# A nanobody against a putative pterin-4-alpha-carbinolamine dehydratase

A phenylalanine projected from a helix at the heart of this site, with a second phenylalanine one turn away. The target was a putative pterin-4-alpha-carbinolamine dehydratase from Pseudomonadota, and the binder was a nanobody. Every structure and binding outcome here came from computation, with nothing measured.

Target sequence: MSPVLAGADRAAALASLSGWVERDDGSSLFREFVFRDFAEAFAFMTQVALAAERLEHHPDWTNRWNRVEITLSTHESGGLTERDIALAHEIDRAAL

Starting nanobody: QVQLQESGGGLVQPGGSLRLSCAASGSSISGLLMGWYRQAPGKQRELVAAINNEGLTAYADSVKGRFTISRDNAKNTVYLQMNSLKPEDTAVYYCTAIDQSEQKAYWGQGTQVTVSS

Predicted structure:
């Protein structure tokens, strides 16, 4: 079970990200991605699914046409963990 | 958990046509997002076509107007009709499924398409 990020470690981890919004009293991260069309959104979701499988940590997402909304959390730990941060970086990379 | 098996690849002359099939087993495809990728030697895998669970389709610019993706949920099968084939369409073609509820992607083993005169 990954430890919940706290204090300076939490602050540094969040500073390494841009475009993600804290939600649920700081226990989750949210970001919406908008693509040119469904093909780009599909390719993005495929890459995110591969990263999630490799990291053994899965996002919650919804897809509508060219839009993908993603929420990251570590429910079993009760707060954000380094796993959420690692997945956020992989998701940002997939969106380039 | 779904398993995907492609078929219908082969050797074809430029200007010809092929129809790829992707038969799924283990689970129904009716709720899945489906797509076709291809990978040419020495190149990165690229998305060719995708179809969502409601039938909305999208295509790579390089194949628009020539390729058509379709799904038959009753047969648990996805198709790629490829017309007006060009040598640059030569690649291994992979069927892909995305399970949105599990955020997982599934891949077939691929089928070779070779367009050569």
């Amino acid at each position: 079970m990954s430890p919940v990020l706290a204090g300076a470690d939490r602050a540094a981890a969040l500073a390494s990200l841009s475009g993600w919004v804290e939600r649920d009293d700081g226990s989750s991260l949210f970001r919406e991605f908008v693509f040119r069309d469904f093909a780009e959104a599909f390719a993005f979701m495929t890459q995110v699914a591969l990263a999630a499988e490799r990291l053994e940590h899965h996002p919650d997402w919804t897809n509508r046409w060219n839009r993908v909304e993603i929420t990251l959390s570590t429910h079993e730990s009760g707060g954000l963990t380094e796993r959420d941060i690692a997945l956020a970086h992989e998701i940002d990379r997939a969106a380039l | 958990q779904v398993q995907l098996q492609e078929s219908g690849g082969g050797l074809v002359q430029p200007g010809g046509s092929l129809r790829l099939s992707c038969a799924a087993s283990g689970s129904s495809i009716s709720g899945l997002l489906m797509g076709w990728y291809r990978q040419a030697p020495g190149k990165q895998r690229e998305l060719v076509a995708a179809i969502n669970n409601e039938g909305l389709t999208a295509y790579a610019d390089s194949v628009k107007g020539r390729f058509t993706i379709s799904r038959d949920n009753a047969k648990n099968t996805v198709y790629l009709q490829m017309n007006s084939l060009k040598p640059e369409d030569t690649a291994v073609y992979y069927c892909t499924a995305i399970d949105q509820s599990e955020q997982k992607a599934y891949w077939g083993q691929g089928t070779q398409v070779t367009v050569s005169s």

Numbering runs sequentially along each chain, without an antibody scheme. Each trial altered the working design, the best nanobody so far, and was compared with it. Changed residues belong to the binder, and the residues they touch belong to the target.

## Ile51Tyr

We began in CDR2, where Ile51 only grazed the target's Phe38. With tyrosine there, predicted binding was essentially unchanged. The ring was just as peripheral, which probably explained the indifference, and isoleucine stayed.

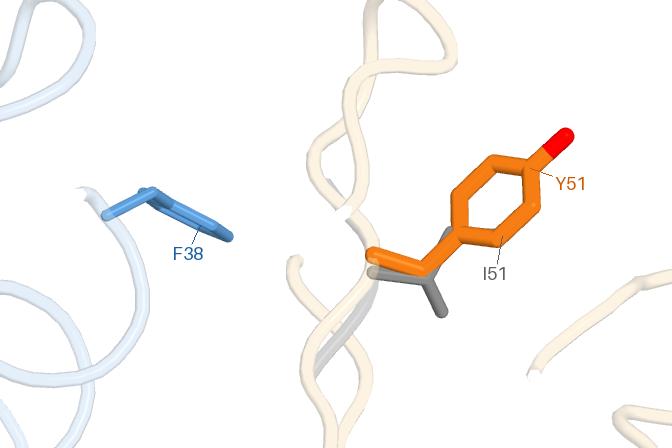
Ile51Tyr near Phe38, with the old side chain gray, the new one orange and target residues blue. The close-ups each come from a single predicted structure, whose polar contacts are dashed; the text follows the consensus of the predictions, so the two can differ.

## Ala50Thr

Next door, Ala50 rested against both phenylalanines, Phe38 and Phe42. Threonine made a comparable predicted binder. It also reached Ala39, so there seemed to be room for it but little to gain. Alanine remained.

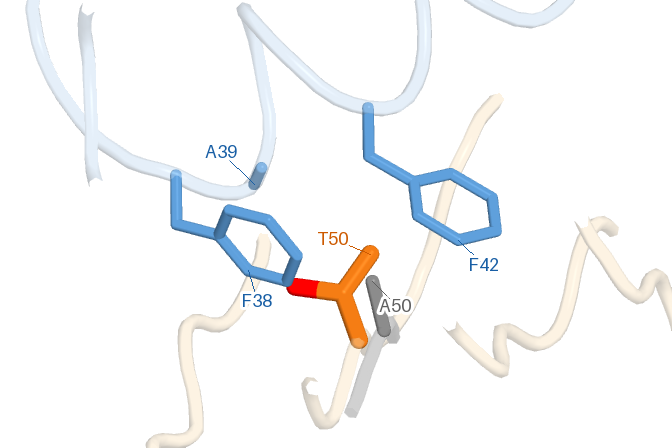
Ala50Thr with the target's Phe38, Ala39 and Phe42.

## Gln100Tyr

In CDR3, Gln100 lay at the fringe of Met45, Trp61 and Asn63. Substituting tyrosine was expected to reduce affinity, and the change was dropped. The complex could not be modelled confidently; perhaps a rigid ring fitted less easily than a flexible amide.

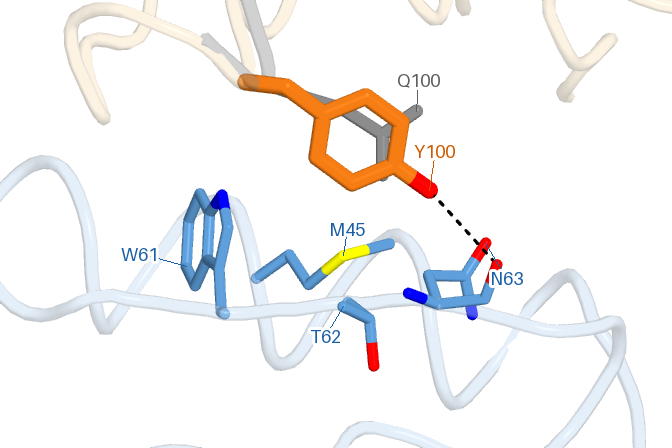
Gln100Tyr with the target's Met45, Trp61, Thr62 and Asn63.

## Gly35Val

Gly35, in CDR1, made only glancing contact with Phe42. Valine was predicted to diminish binding sharply, and no reliable binding orientation emerged. Glycine, which stayed, may have left space that a branched side chain would crowd.

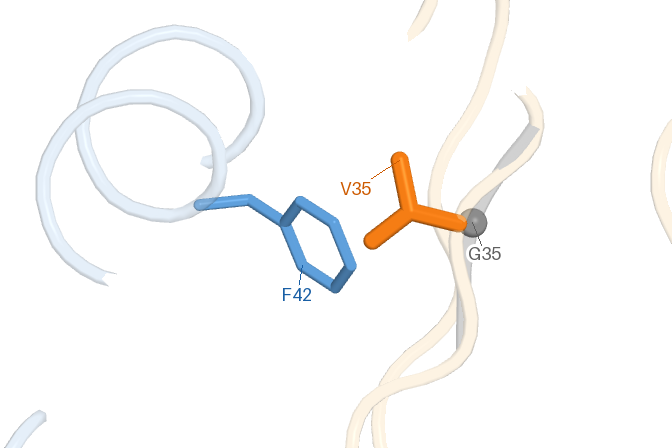
Gly35Val near the target's Phe42, laid onto the earlier design's pose.

## Gly35Ser

The same glycine beside Phe42 then became serine. This was a far poorer predicted binder, again without a dependable model of the complex, and was discarded. Since even a small polar group fared badly, the position probably needed glycine's lack of bulk or its backbone freedom.

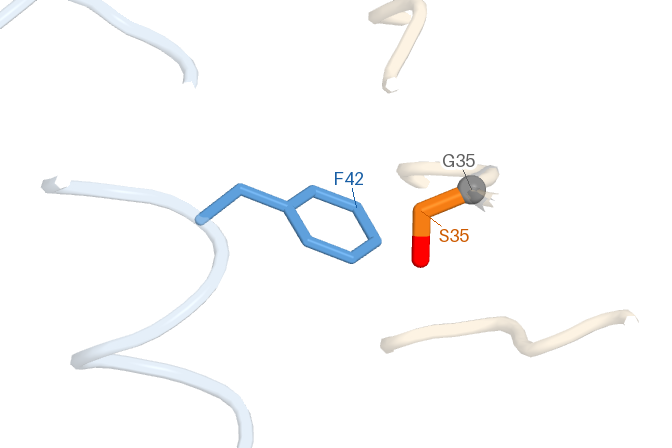
Gly35Ser near the target's Phe42, laid onto the earlier design's pose.

## Gln103Val

Gln103, in CDR3, leaned on Pro59 and Trp61. Replacing it with valine was expected to enhance affinity greatly, and this became the working design. Valine kept those partners and added Ala49 and His58, while the binder's Gln100 gained a backbone hydrogen bond to the target's Trp61. A compact hydrocarbon likely suited this largely nonpolar patch and helped seat the loop.

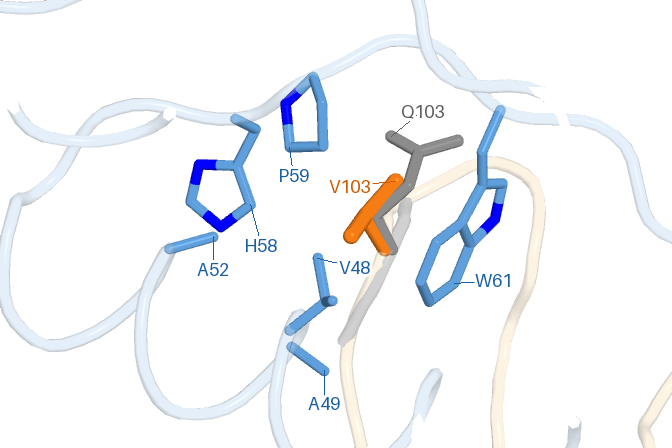
Gln103Val with the target's Val48, Ala49, Ala52, His58, Pro59 and Trp61.

## Asn52Thr

Back in CDR2, Asn52 lay against Phe38. Threonine was predicted to boost binding and was carried forward. Its partner was still Phe38, so the contacts offered no clear explanation, though a methyl group may suit an aromatic ring better than an amide does.

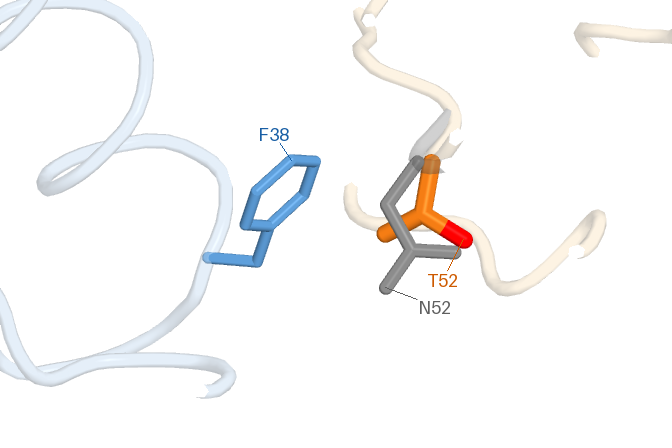
Asn52Thr beside the target's Phe38.

## Met34Leu

Met34, in CDR1, scarcely met Phe42. Exchanging it for leucine left expected affinity about level. Leucine was equally remote, as might be expected at a position that usually faces the nanobody's core. Methionine was retained.

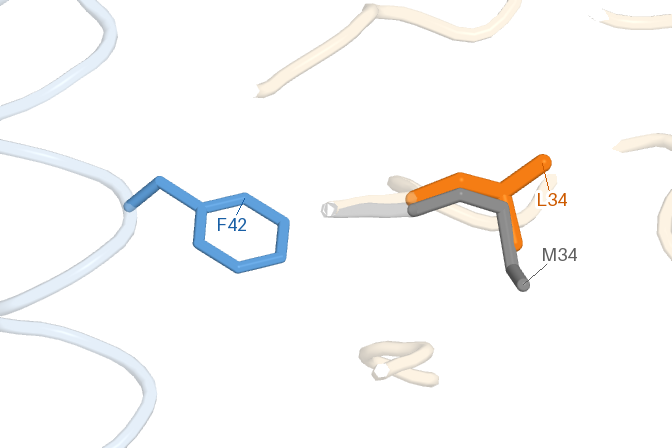
Met34Leu near the target's Phe42.

## Thr57Pro and Ile98Leu

These changes came together. Thr57, in CDR2, brushed Trp65, while Ile98, in CDR3, sat against Phe42, Met45, Thr46 and Trp61. The pair gave a better predicted binder, and both entered the working design.

Proline remained marginal, and leucine kept only Phe42 and Met45. The binder's Leu33 also lost Met45, and its Tyr37 lost a hydrogen bond to Thr46. These losses did not explain the gain. Proline may have stiffened the backbone, but neither change could be credited alone.

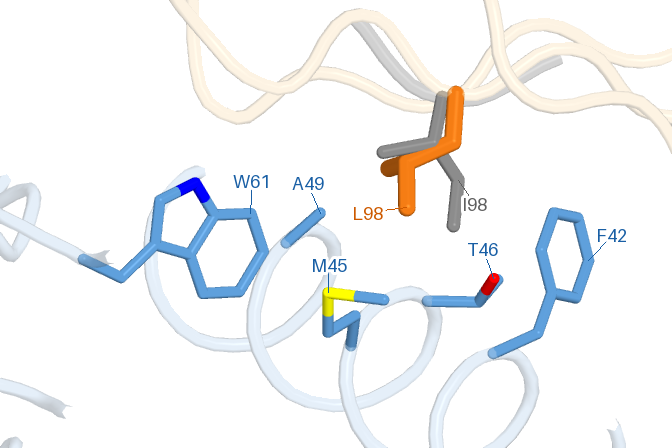
Ile98Leu with the target's Phe42, Met45, Thr46, Ala49 and Trp61.

## Leu56Trp

Leu56, in CDR2, rested on Trp65. Putting tryptophan there made little difference to predicted binding. The larger ring found no further partner, suggesting that leucine, which stayed, already served this edge well enough.

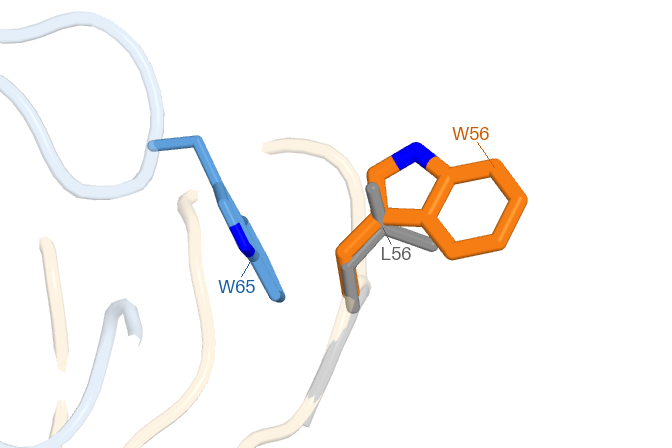
Leu56Trp beside the target's Trp65.

## Ala58Val and Gln100Asn

Ala58, in CDR2, touched Phe38 and Ala39, and Gln100 had its backbone hydrogen bond to Trp61. Changing them to valine and asparagine was expected to reduce affinity severely, so neither was kept.

Valine added Trp65, asparagine added packing and hydrogen bonding with Trp61, and the binder's Leu98 reached Trp61 too. However, the binder's Leu47 lost Ala43 and its Thr52 lost a contact with Trp65. The interface may have shifted unfavorably, through either change or both.

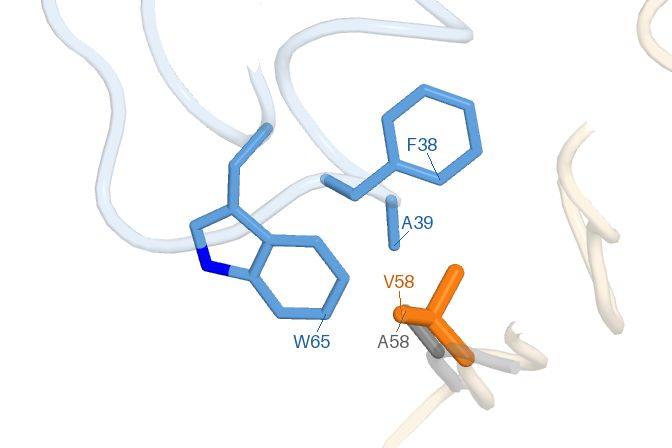
Ala58Val with the target's Phe38, Ala39 and Trp65.

## Leu33Val and Ile51Thr

Leu33, in CDR1, lay against Phe38 and Phe42, while Ile51 skimmed Phe38. With valine and threonine in their places, the nanobody was a poorer predicted binder and was set aside.

Both positions kept their partners, and the binder's Gln100 gained a hydrogen bond to Asn63. Yet its Tyr37 came away from Phe42, and its Thr52 from Trp65. Those losses may have mattered more, though the responsible change was not isolated.

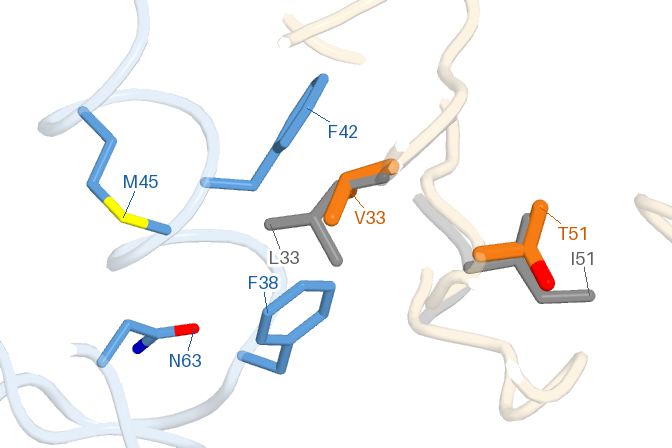
Leu33Val and Ile51Thr with the target's Phe38, Phe42, Met45 and Asn63.

## Met34Trp and Gly35Leu

Met34 and Gly35, both at the margin of Phe42, became tryptophan and leucine. Together they were predicted to diminish binding drastically and were rejected. No trustworthy arrangement of the complex was found. Losing glycine could have sufficed, given the earlier trials, but tryptophan might also have strained the core.

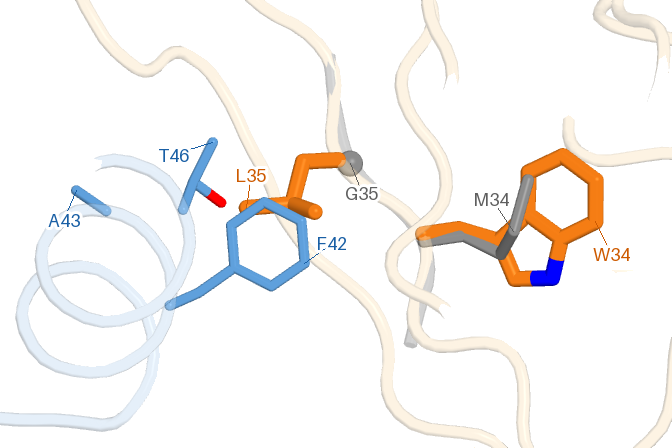
Gly35Leu and Met34Trp with the target's Phe42, Ala43 and Thr46, laid onto the earlier design's pose.

## Glu102Gln

Glu102, in CDR3, hardly touched His58. Neutralizing it to glutamine left predicted binding much as before. Glutamine was similarly distant, so the charge apparently contributed little. Glutamate stayed.

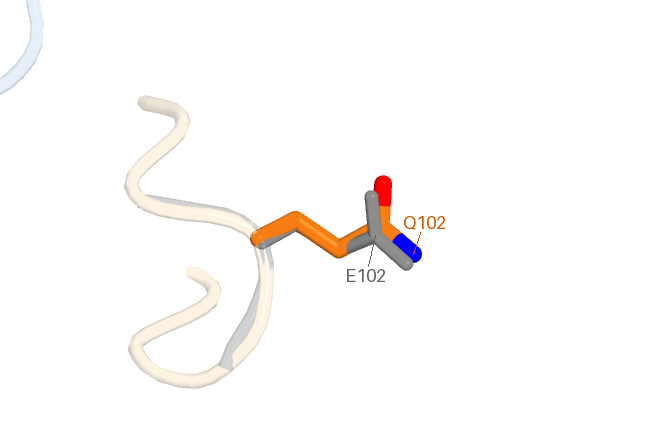
Glu102Gln, with no target residue close enough to be drawn.

## Leu33Trp

Leu33, against Phe38 and Phe42, was next changed to tryptophan. This was expected to reduce affinity, and it was not adopted. The ring additionally reached Met45 and Asn63, but the binder's Tyr37, Ala50 and Thr52 lost Phe42, Phe38 and Trp65, respectively. Its bulk plausibly pushed neighboring parts of the interface apart.

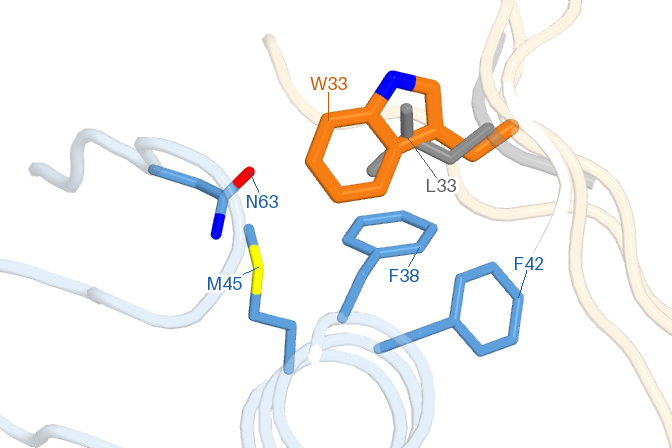
Leu33Trp with the target's Phe38, Phe42, Met45 and Asn63.

## Leu33Asp

The same leucine on the two phenylalanines then became aspartate. The change was predicted to boost binding and joined the working design. Aspartate still touched both rings, while the binder's Gln100 settled against Met45 and Asn63 and hydrogen-bonded to the latter. A carboxylate is an unusual partner for this greasy surface, so the benefit may have been indirect, through a better fit of CDR3.

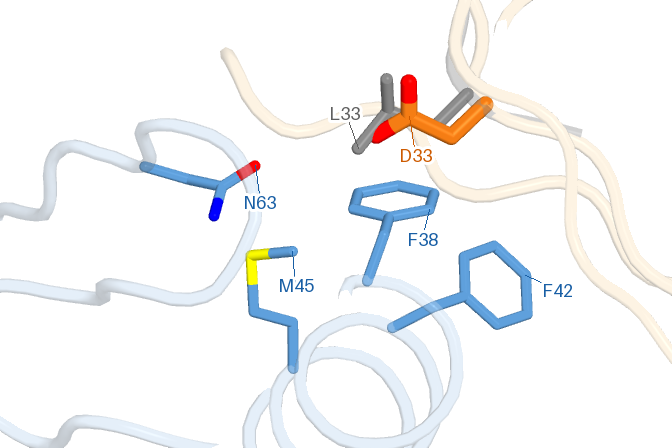
Leu33Asp with the target's Phe38, Phe42, Met45 and Asn63.

## Asp33Ile

Asp33, now beside Phe38 and Phe42, was replaced by isoleucine. The result was a much poorer predicted binder, so aspartate remained. Isoleucine touched the same rings, but the binder's Tyr37 lost Phe42, its Thr52 lost Trp65, and its Gln100 lost Met45. Across the variants, this position's effect on its neighbors seemed to matter more than hydrophobicity.

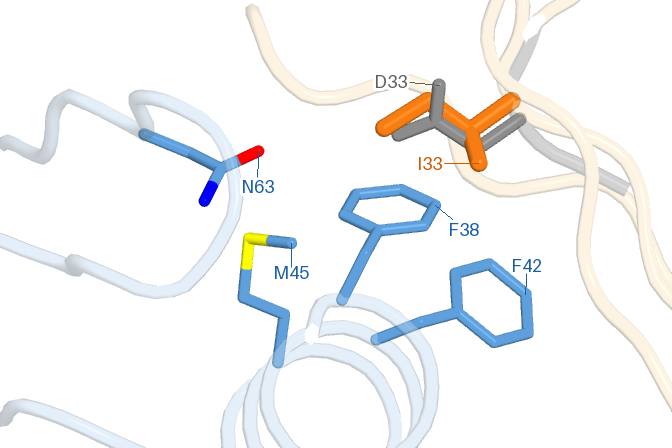
Asp33Ile with the target's Phe38, Phe42, Met45 and Asn63.

## Met34Ile and Leu98Phe

Met34, barely within reach of Phe42, became isoleucine, and Leu98, on Phe42 and Met45, became phenylalanine. The combination was expected to reduce affinity substantially and was abandoned.

Isoleucine stayed peripheral, while phenylalanine extended to Thr46, Ala49 and Trp61. Those extra contacts did not account for the decline. Either a crowded ring or branching in the nanobody's core could have been responsible.

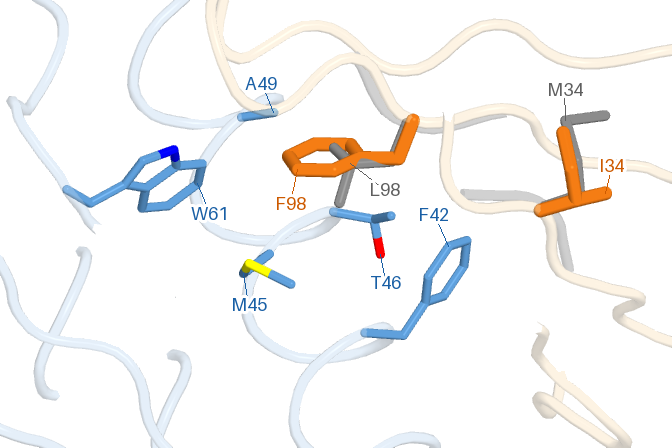
Leu98Phe and Met34Ile with the target's Phe42, Met45, Thr46, Ala49 and Trp61.

## Glu102Asp

Glu102, still on the outskirts of His58, was shortened to aspartate. Expected affinity held about steady, and glutamate was kept. Aspartate was no more engaged, consistent with a position that mostly faced solvent.

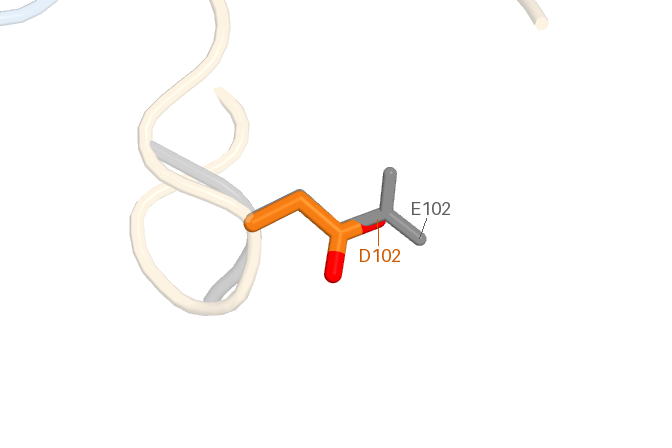
Glu102Asp, with no target residue close enough to be drawn.

## What this target wants

The best design carried Leu33Asp, Asn52Thr, Thr57Pro, Ile98Leu and Gln103Val. It was a far better predicted binder than the start, with a confidently modelled interface.

Final nanobody: QVQLQESGGGLVQPGGSLRLSCAASGSSISGLDMGWYRQAPGKQRELVAAITNEGLPAYADSVKGRFTISRDNAKNTVYLQMNSLKPEDTAVYYCTALDQSEVKAYWGQGTQVTVSS

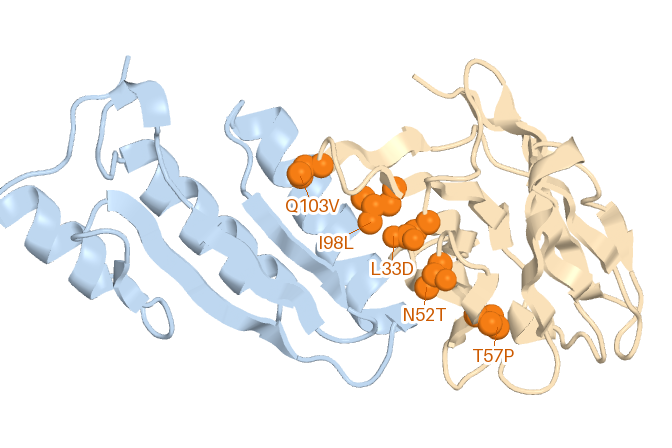
The final complex, with the target pale blue, the binder pale orange and side chains that differ from the start as orange spheres.

The predictions favored close coverage of the target's Phe38 and Phe42 by mostly modest side chains. The binder supplied Asp33, Ala50, Thr52 and Ala58 around Phe38, while its Asp33, Tyr37, Leu47, Ala50, Thr96 and Leu98 surrounded Phe42. Its Thr52 and Leu56 covered the target's Trp65, and its Trp107 rested on Thr46.

In CDR3, the predictions favored compact, nonpolar valine at 103 against the target's Ala49, His58, Pro59 and Trp61, and glutamine at 100, hydrogen-bonding to Trp61 and Asn63. Salt bridges joined the binder's Asp61 to the target's Arg36 and the binder's Lys104 to the target's Glu53. Neither was tested, nor was the possible repulsion between the binder's Lys64 and that arginine.

Binder position 102 tolerated both polar substitutes, and tryptophan at 56 bought nothing. The predictions argued against replacing the binder's Gly35, against tyrosine at 100, and against tryptophan or isoleucine at 33. Above all, they favored side chains that let their neighbors stay seated, since extra contacts alone did not ensure better predicted binding.